# Designing a nanobody against ribosomal protein uL13

The target is large ribosomal subunit protein uL13 from Brucella abortus.

Target sequence: MATFSQKPAEVVKKWVLIDAEGLVVGRLASLVANRLRGKHKATFTPHVDDGDNVIIINADKVVLTGKKYTDKKYYWHTGHPGGIKERTARQILEGRFPERVLEKAIERMIPRGPLGRRQMKNLRVNAGPNHQHEAQQPEVLDVAALNRKNKGNA

Starting nanobody, numbered sequentially along the chain: AVQLQASGGGFVQPGGSLRLSCAASGFRVFYFSTGWFRQAPGKEREFVSAIRALYGETYYADSVKGRFTISRDNSKNTVYLQMNSLRAEDTATYYCAARAGSYANLLRESMYDYWGQGTQVTVSS

Predicted complex (target, then binder):
């Protein structure tokens, strides 16, 4: 018997830190989404919020391959009926909140619903090297060393 | 404001040891890659050693491997360069430099955004 099912009260969430600089958005987003959902754990339980807390720094320095800077589109509501705003990855990265490219990429990989919304609250995406979670002593996860293809080398 | 203060230079005989310090203010050394460079009179500034942000991987110029050790003390917010078995050709002004994050070719001085004042190391009989 290899199947395991955690109860919500038994879940222990780790804190991990990922430096996003130079990493390809899509591949990084997939890895982070799996961490938020707990899919990296042997104790993964689909209906339980058993993923990690994930801190991302330098999210303003992610890369996209090829023409995706201009062709990849992101959408959100404007708060008006029927209002949907569209921006390219380049527009977001050159704007006030460049970290939103990565944040949106991750968000689209998390299933909708109350569990998914809770999992997204465990994600902290920061432009630049600073974050507000030193007290949690997050474990640094070396994503680049684990898979060289995660680097967005030019 | 980000500032770096290099210190610990001096006179030492060949075979002697010195420890250089790069004290940082305005940022945490754990989140910055730190490098040491040196420049002898009439020569171009050259890479000596570096320690990578977060992961702590260390790098050394071939000329100093086995003799120099770079380290980071997060509690003192300081990066050190322990220099052993010093030679006359190690005589130079030593500079520490830093950049945010880990993703860079740390051997290249152009990758560093912040530079400290130099500290003189003189190795002479």
């Amino acid at each position: 018997m290899a199947t395991f099912s955690q109860k919500p009260a038994e879940v222990v969430k780790k804190w991990v830190l990922i430096d996003a600089e130079g990493l390809v958005v899509g591949r990084l987003a997939s890895l982070v989404a799996n961490r938020l959902r707990g899919k990296h754990k042997a104790t993964f339980t689909p209906h339980v919020d058993d993923g990690d807390n994930v801190i991302i720094i330098n999210a303003d320095k992610v890369v996209l391959t090829g023409k995706k800077y201009t062709d990849k589109k992101y959408y959100w509501h404007t708060g008006h009926p029927g209002g949907i705003k569209e921006r390219t990855a380049r527009q977001i990265l050159e704007g006030r909140f460049p970290e939103r490219v990565l944040e949106k990429a991750i968000e689209r990989m998390i299933p909708r619903g109350p569990l998914g919304r809770r999992q997204m609250k465990n994600l902290r995406v920061n432009a630049g090297p600073n974050h507000q979670h030193e007290a949690q002593q997050p474990e640094v996860l070396d994503v680049a060393a684990l898979n060289r293809k995660n680097k967005g080398n030019a | 404001a980000v500032q770096l203060q290099a210190s610990g230079g001096g006179f030492v005989q060949p075979g002697g040891s010195l420890r250089l310090s790069c004290a940082a203010s305005g940022f945490r050394v754990f989140y910055f890659s730190t490098g040491w460079f040196r420049q002898a009179p009439g020569k171009e500034r050259e890479f000596v050693s570096a320690i990578r942000a977060l992961y702590g991987e260390t790098y050394y110029a071939d000329s100093v491997k086995g003799r120099f050790t770079i380290s980071r003390d997060n509690s003192k917010n300081t990066v050190y360069l322990q220099m052993n078995s010093l030679r006359a050709e190690d005589t130079a002004t030593y500079y520490c430099a830093a950049r945010a994050g880990s993703y860079a070719n740390l051997l290249r001085e152009s990758m560093y955004d912040y530079w400290g004042q130099g500290t003189q190391v003189t190795v002479s009989s």

Every structure and binding effect described here is computed, not measured.

1. The first candidate is Y55L+Y103R. Binder Y55, in CDR2, rests against target V140 and D142, while Y103, in CDR3, lies against target E21, G22 and K151. Predicted affinity increases, and this becomes the running best. L55 keeps the same partners, and R103 hydrogen-bonds to the backbone of target E21. That bond may help, but the two mutations' effects cannot be separated.

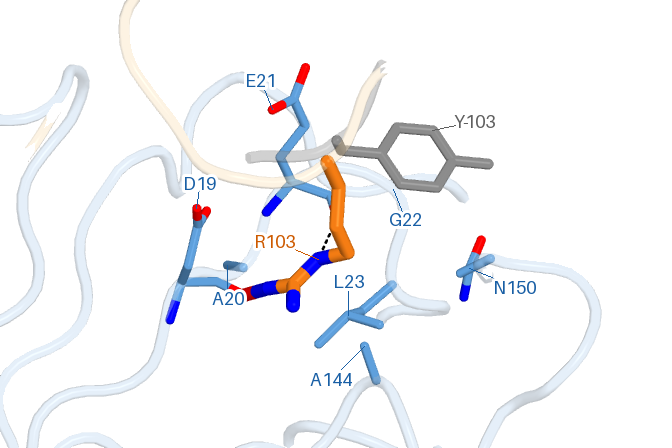
Y103R near target E21, G22 and L23, with the old side chain gray, the new one orange and target residues blue. Only one of the repeated predictions is pictured each time, with dashes for its possible hydrogen bonds; only those that persist from model to model count as bonds in the text.

2. T34V+L55R changes a CDR1 threonine with no stable target contact and the leucine beside target V140 and D142. The candidate scores far below the running best. No reliable binding pose emerges. Arginine might complement target D142, but it plausibly makes a poor neighbor for the nonpolar V140.

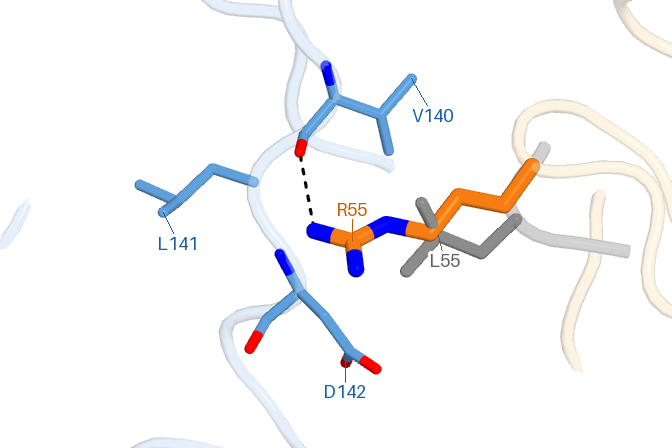
L55R beside target V140, L141 and D142.

3. L55R+L107E replaces the same leucine at target V140 and D142, along with a CDR3 leucine that has no lasting contact. Predicted affinity decreases sharply, and the nanobody cannot be placed with confidence. Suspicion falls on L55R, shared with the previous candidate, although neither pair isolates it.

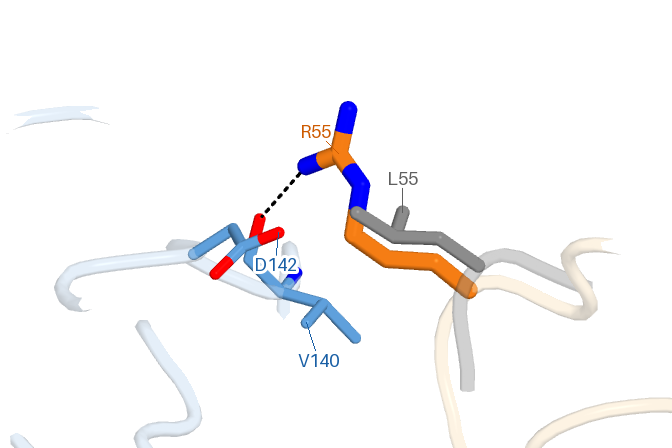
L55R with target V140 and D142.

4. Y31T removes a CDR1 tyrosine that hydrogen-bonds to target H131 and sits against H131 and E134. It scores below the running best. T31 touches target P129 instead, and the pose shifts, taking binder F30 off target V140 and bringing binder E57 near the similarly negative target D142. Threonine is probably too short to replace the ring and its hydroxyl.

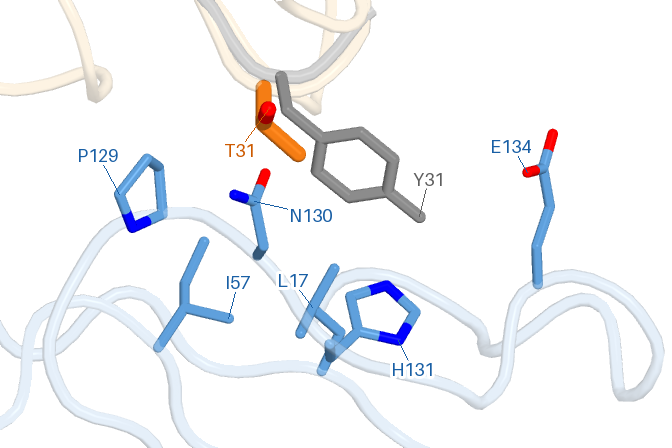
Y31T among target P129, H131 and E134.

5. L55V shortens the side chain touching target V140 and D142 by one carbon. The result is a large decrease in predicted affinity, with no dependable pose. Valine is still hydrophobic, so the position seems to require leucine's reach or shape as well.

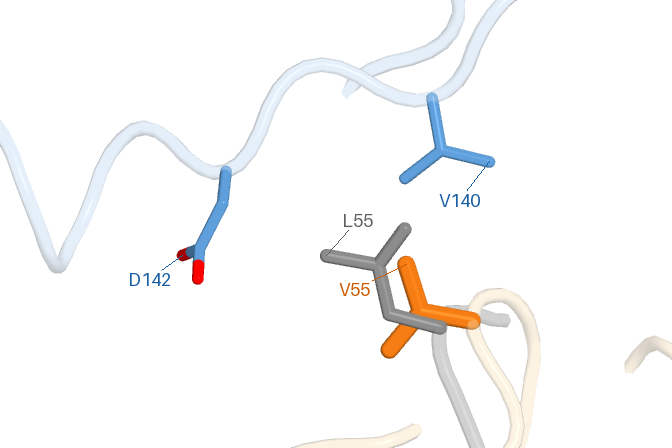
L55V next to target V140 and D142.

6. L106V trims a CDR3 leucine that makes no consistent contact. The candidate scores about level with the running best and is not kept. V106 meets target A154, binder R52 and R103 hydrogen-bond to the backbones of target G152 and N150 respectively, and R103 also touches target K151. The contacts do not explain why these additions bring no benefit.

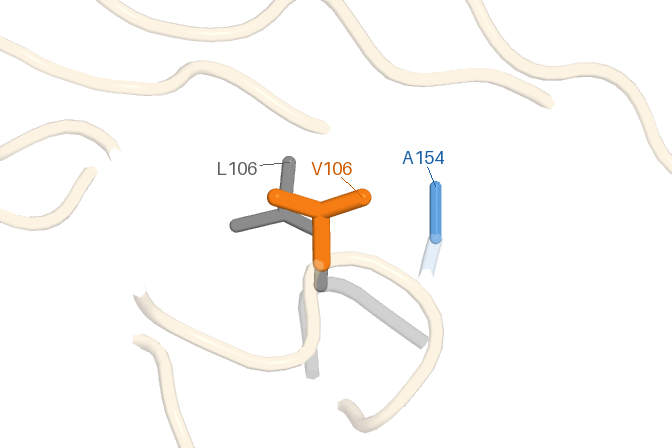
L106V beside target A154.

7. S102R replaces a CDR3 serine that hydrogen-bonds to target D19 through both backbone and side chain. Predicted affinity decreases steeply, and no convincing complex forms. Although arginine can pair with aspartate, the close fit here probably leaves room only for a small side chain.

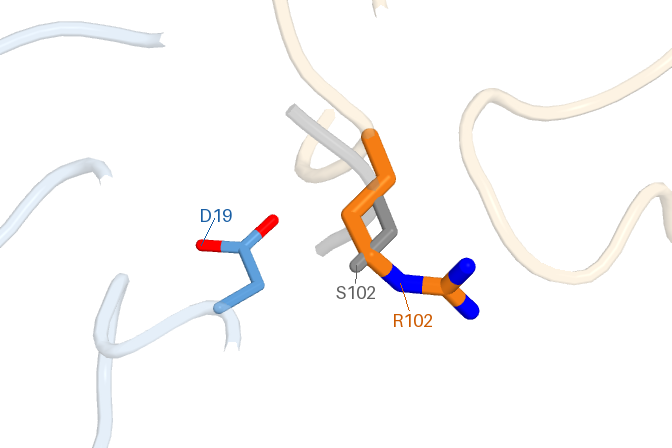
S102R with target D19.

8. A100Y puts a large ring where a CDR3 alanine meets target P129. This candidate scores far below the running best. Its placement is uncertain, and a likely reason is that tyrosine cannot fit the space occupied by a methyl group.

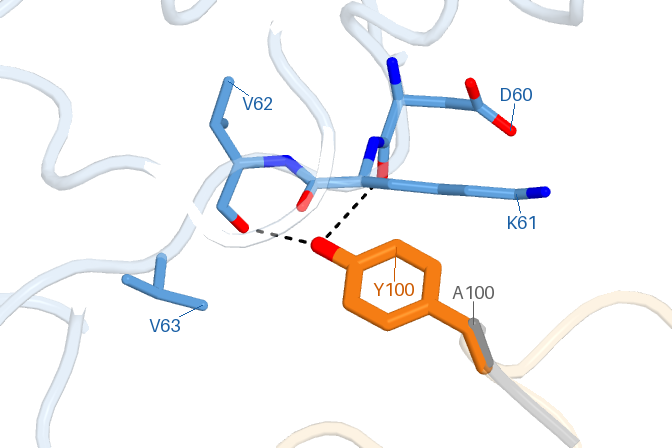
A100Y near target D60, K61, V62 and V63, with the old binder overlaid on the new pose.

9. R28T+N105K changes a CDR1 arginine that only grazes target E134 and a CDR3 asparagine without a regular partner. Predicted affinity is essentially unchanged, so the running best stays. T28 has no stable contact, and K105 just brushes target N153 and A154. Binder R52 and R103 gain hydrogen bonds to the target backbone, but both mutated sites appear peripheral in this pose.

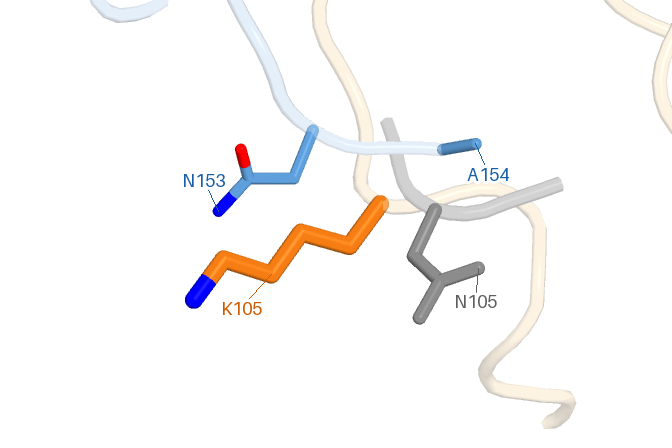
N105K near target N153 and A154.

10. R103D+L107Q swaps out the arginine bonded to the backbone of target E21, plus a leucine with no persistent contact. It scores far below the running best and lacks a trustworthy pose. Aspartate may be repelled by target D19 and E21, though L107Q could also contribute.

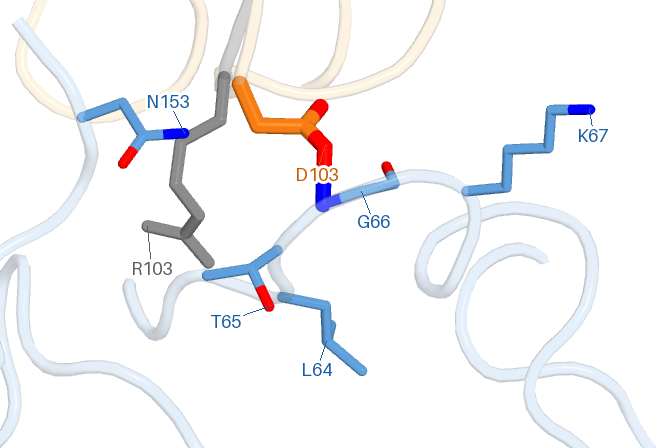
R103D near target T65, K67 and N153, with the old binder overlaid on the new pose.

11. L55W enlarges the residue lying against target V140 and D142. Predicted affinity decreases. W55 keeps both partners and adds target L141, so lost contacts are not the explanation. The bulky ring may simply fit less comfortably than leucine.

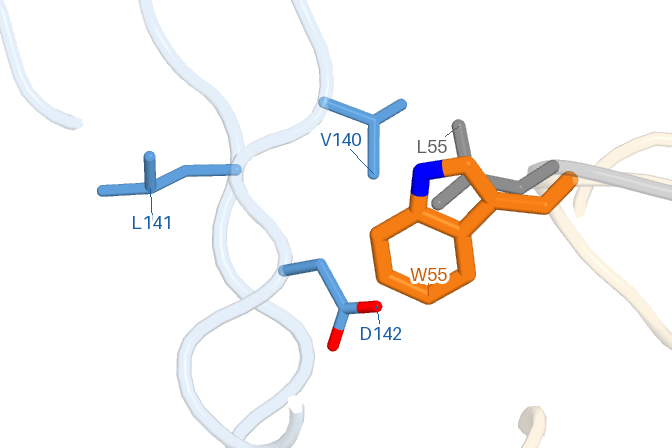
L55W alongside target V140, L141 and D142.

12. N105Y gives an aromatic ring to a CDR3 position that has no steady hold on the target. The candidate scores slightly above the running best and takes its place. Y105 rests on target N153, and this modest extra packing may account for the small gain.

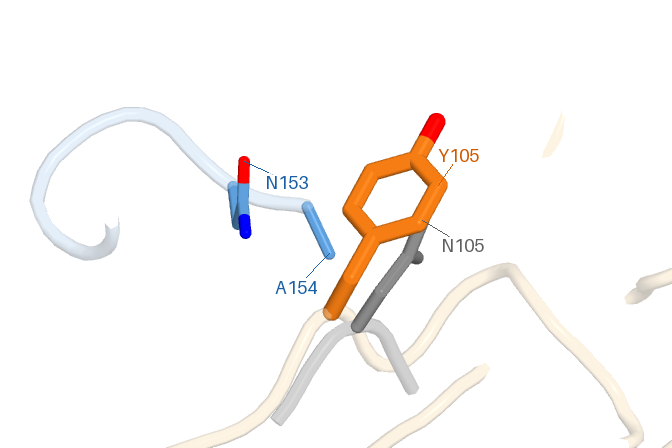
N105Y beside target N153 and A154.

13. Y105L+L107P replaces that tyrosine at target N153 and a leucine that now touches target A154. Predicted affinity decreases. L105 only skims those two residues, P107 lies against both, and binder E57 forms a salt bridge with target R148 while approaching the acidic target D142. Either losing the ring or constraining the loop with proline could be responsible.

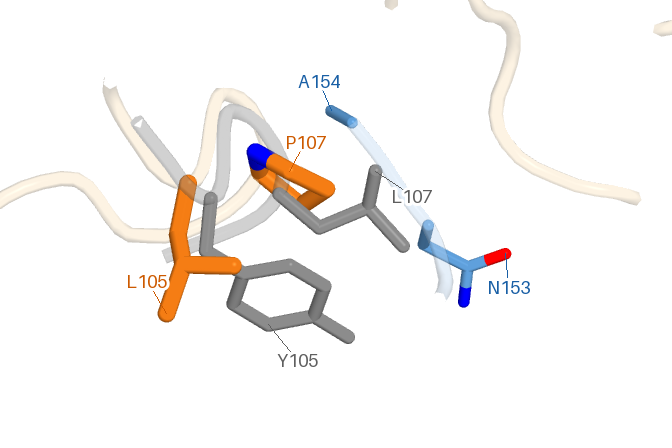
Y105L+L107P with target N153 and A154.

14. L55R now comes alone, replacing the leucine against target V140 and D142. It scores far below the running best, with no credible pose. This mutation is therefore damaging by itself and could account for candidates 2 and 3, probably because it puts a charge where nonpolar packing is needed.

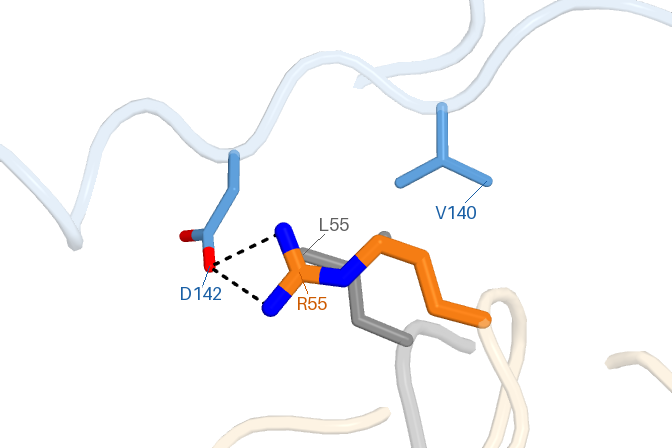
L55R near target V140 and D142.

15. A100V+R103M alters the alanine on target P129 and the arginine, which currently leans on target E21 and L23. The pair scores below the running best. V100 touches target K61 and P129, while M103 makes backbone hydrogen bonds to target E21 and N153. Binder F32 leaves target P129, and binder Y31 trades packing on target E134 for P129. Valine may be crowding CDR1, but its effect is not isolated.

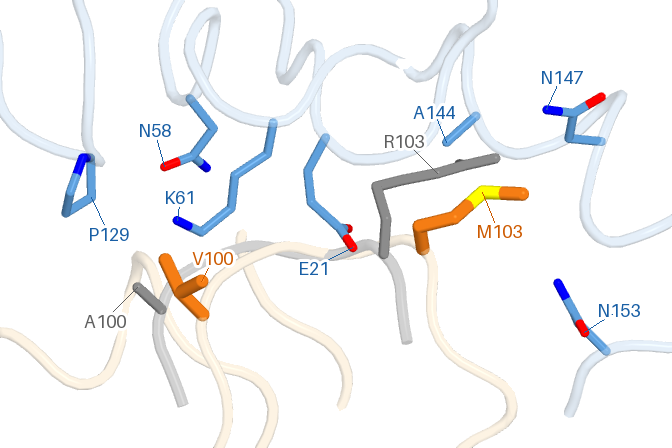
A100V+R103M among target E21, K61, P129 and N153.

16. L54V shortens a CDR2 leucine that contacts target D19 and V140. Predicted affinity decreases greatly, and the binding pose is unresolved. As at position 55, valine probably branches too close to the backbone to reach the surface that leucine covers.

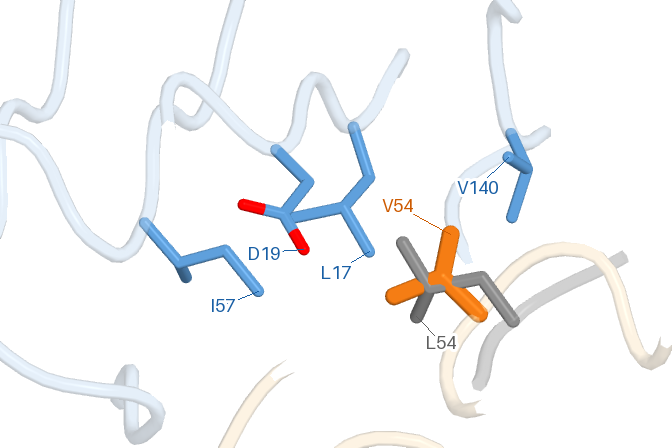
L54V among target L17, D19, I57 and V140.

17. R103N puts a short, neutral amide in place of the arginine against target E21 and L23. Predicted affinity increases, making this the running best. N103 hydrogen-bonds to the backbones of target D19 and E21, bonds to E21 through its own backbone, and touches target A144. These compact polar contacts seem to outweigh binder L54 leaving target D19 and binder R52 settling against the similarly positive target R148.

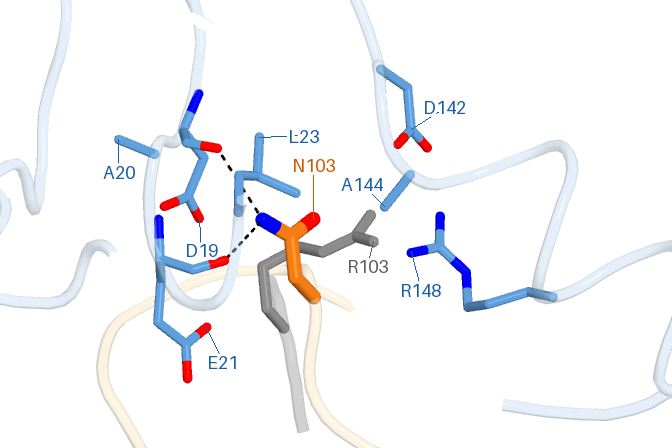
R103N among target D19, E21, A144 and R148.

18. R52Q+S102Y changes that CDR2 arginine beside target R148 and the serine now hydrogen-bonded to target D19 and R148. The candidate scores far below the running best, and no pose is well supported. Glutamine should ease charge repulsion, so the earlier S102R result suggests that bulk at 102 is the problem. Lost R52 packing may matter too.

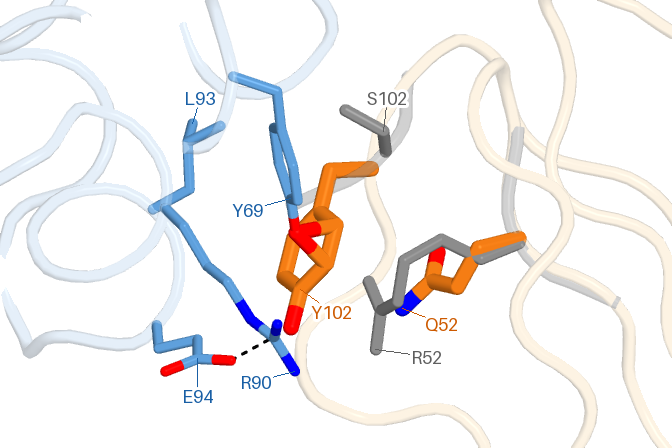
R52Q+S102Y near target Y69, R90, L93 and E94, with the old binder overlaid on the new pose.

19. Y59I+N103Y replaces a CDR2 tyrosine on target A154 and the asparagine bonded to target D19 and E21. Predicted affinity decreases sharply. I59 still touches target A154, but the pose shifts and binder Y31 loses target I57. Y103 lies against target E21, G22 and N150 and bonds to the K151 backbone. Losing asparagine's hydrogen bonds is a plausible cause, although Y59I may share the blame.

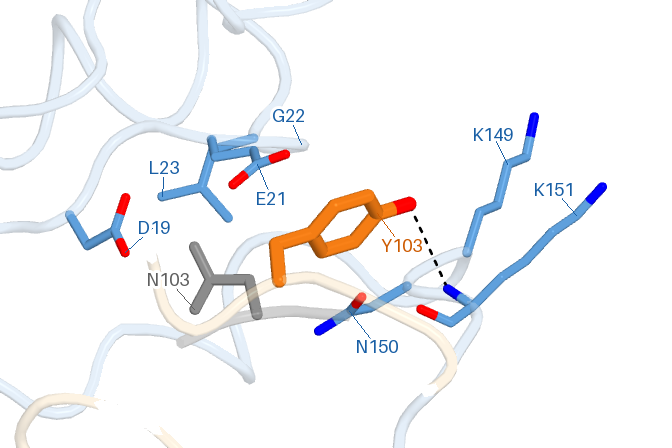
N103Y among target E21, G22, N150 and K151.

The best design overall is candidate 17, which carries Y55L+Y103N+N105Y relative to the start. It scores far above the starting nanobody, and its interface is predicted with moderate confidence.

Final sequence: AVQLQASGGGFVQPGGSLRLSCAASGFRVFYFSTGWFRQAPGKEREFVSAIRALLGETYYADSVKGRFTISRDNSKNTVYLQMNSLRAEDTATYYCAARAGSNAYLLRESMYDYWGQGTQVTVSS

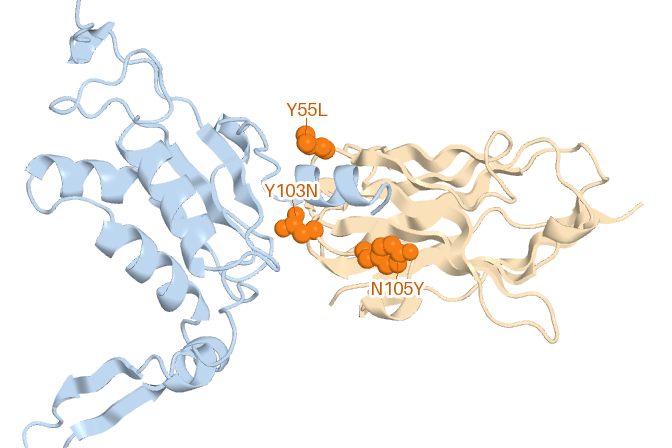
The whole final complex, with the target pale blue, the binder pale orange and side chains that differ from the start as orange spheres.

Against this target, the predictions favor compact polar residues where CDR3 meets target D19 and E21. Binder S102 and N103 supply hydrogen bonds there, while binder R99 forms a salt bridge with E21. Target V140 is best served by leucines at binder positions 54 and 55, which appear to offer the necessary nonpolar reach.

The predictions also favor tyrosine at binder position 31, which packs against and hydrogen-bonds to target H131 and E134, and a small A100 sharing target P129 with binder F32. A tyrosine at binder position 105 adds a little near target N153 and A154. Binder R28 pairs with target E134 in the final model, but it and binder L106 seem more tolerant of change.

The changes to avoid, by these predictions, are shortening either CDR2 leucine to valine, putting arginine or tryptophan at 55, swapping the ring at 31 for threonine, and adding bulk at 100 or 102. Aspartate or tyrosine at 103 also looks unfavorable, though that evidence comes from paired mutations. Extra contacts alone do not reliably increase predicted affinity, and the size and shape of each side chain appear to matter more.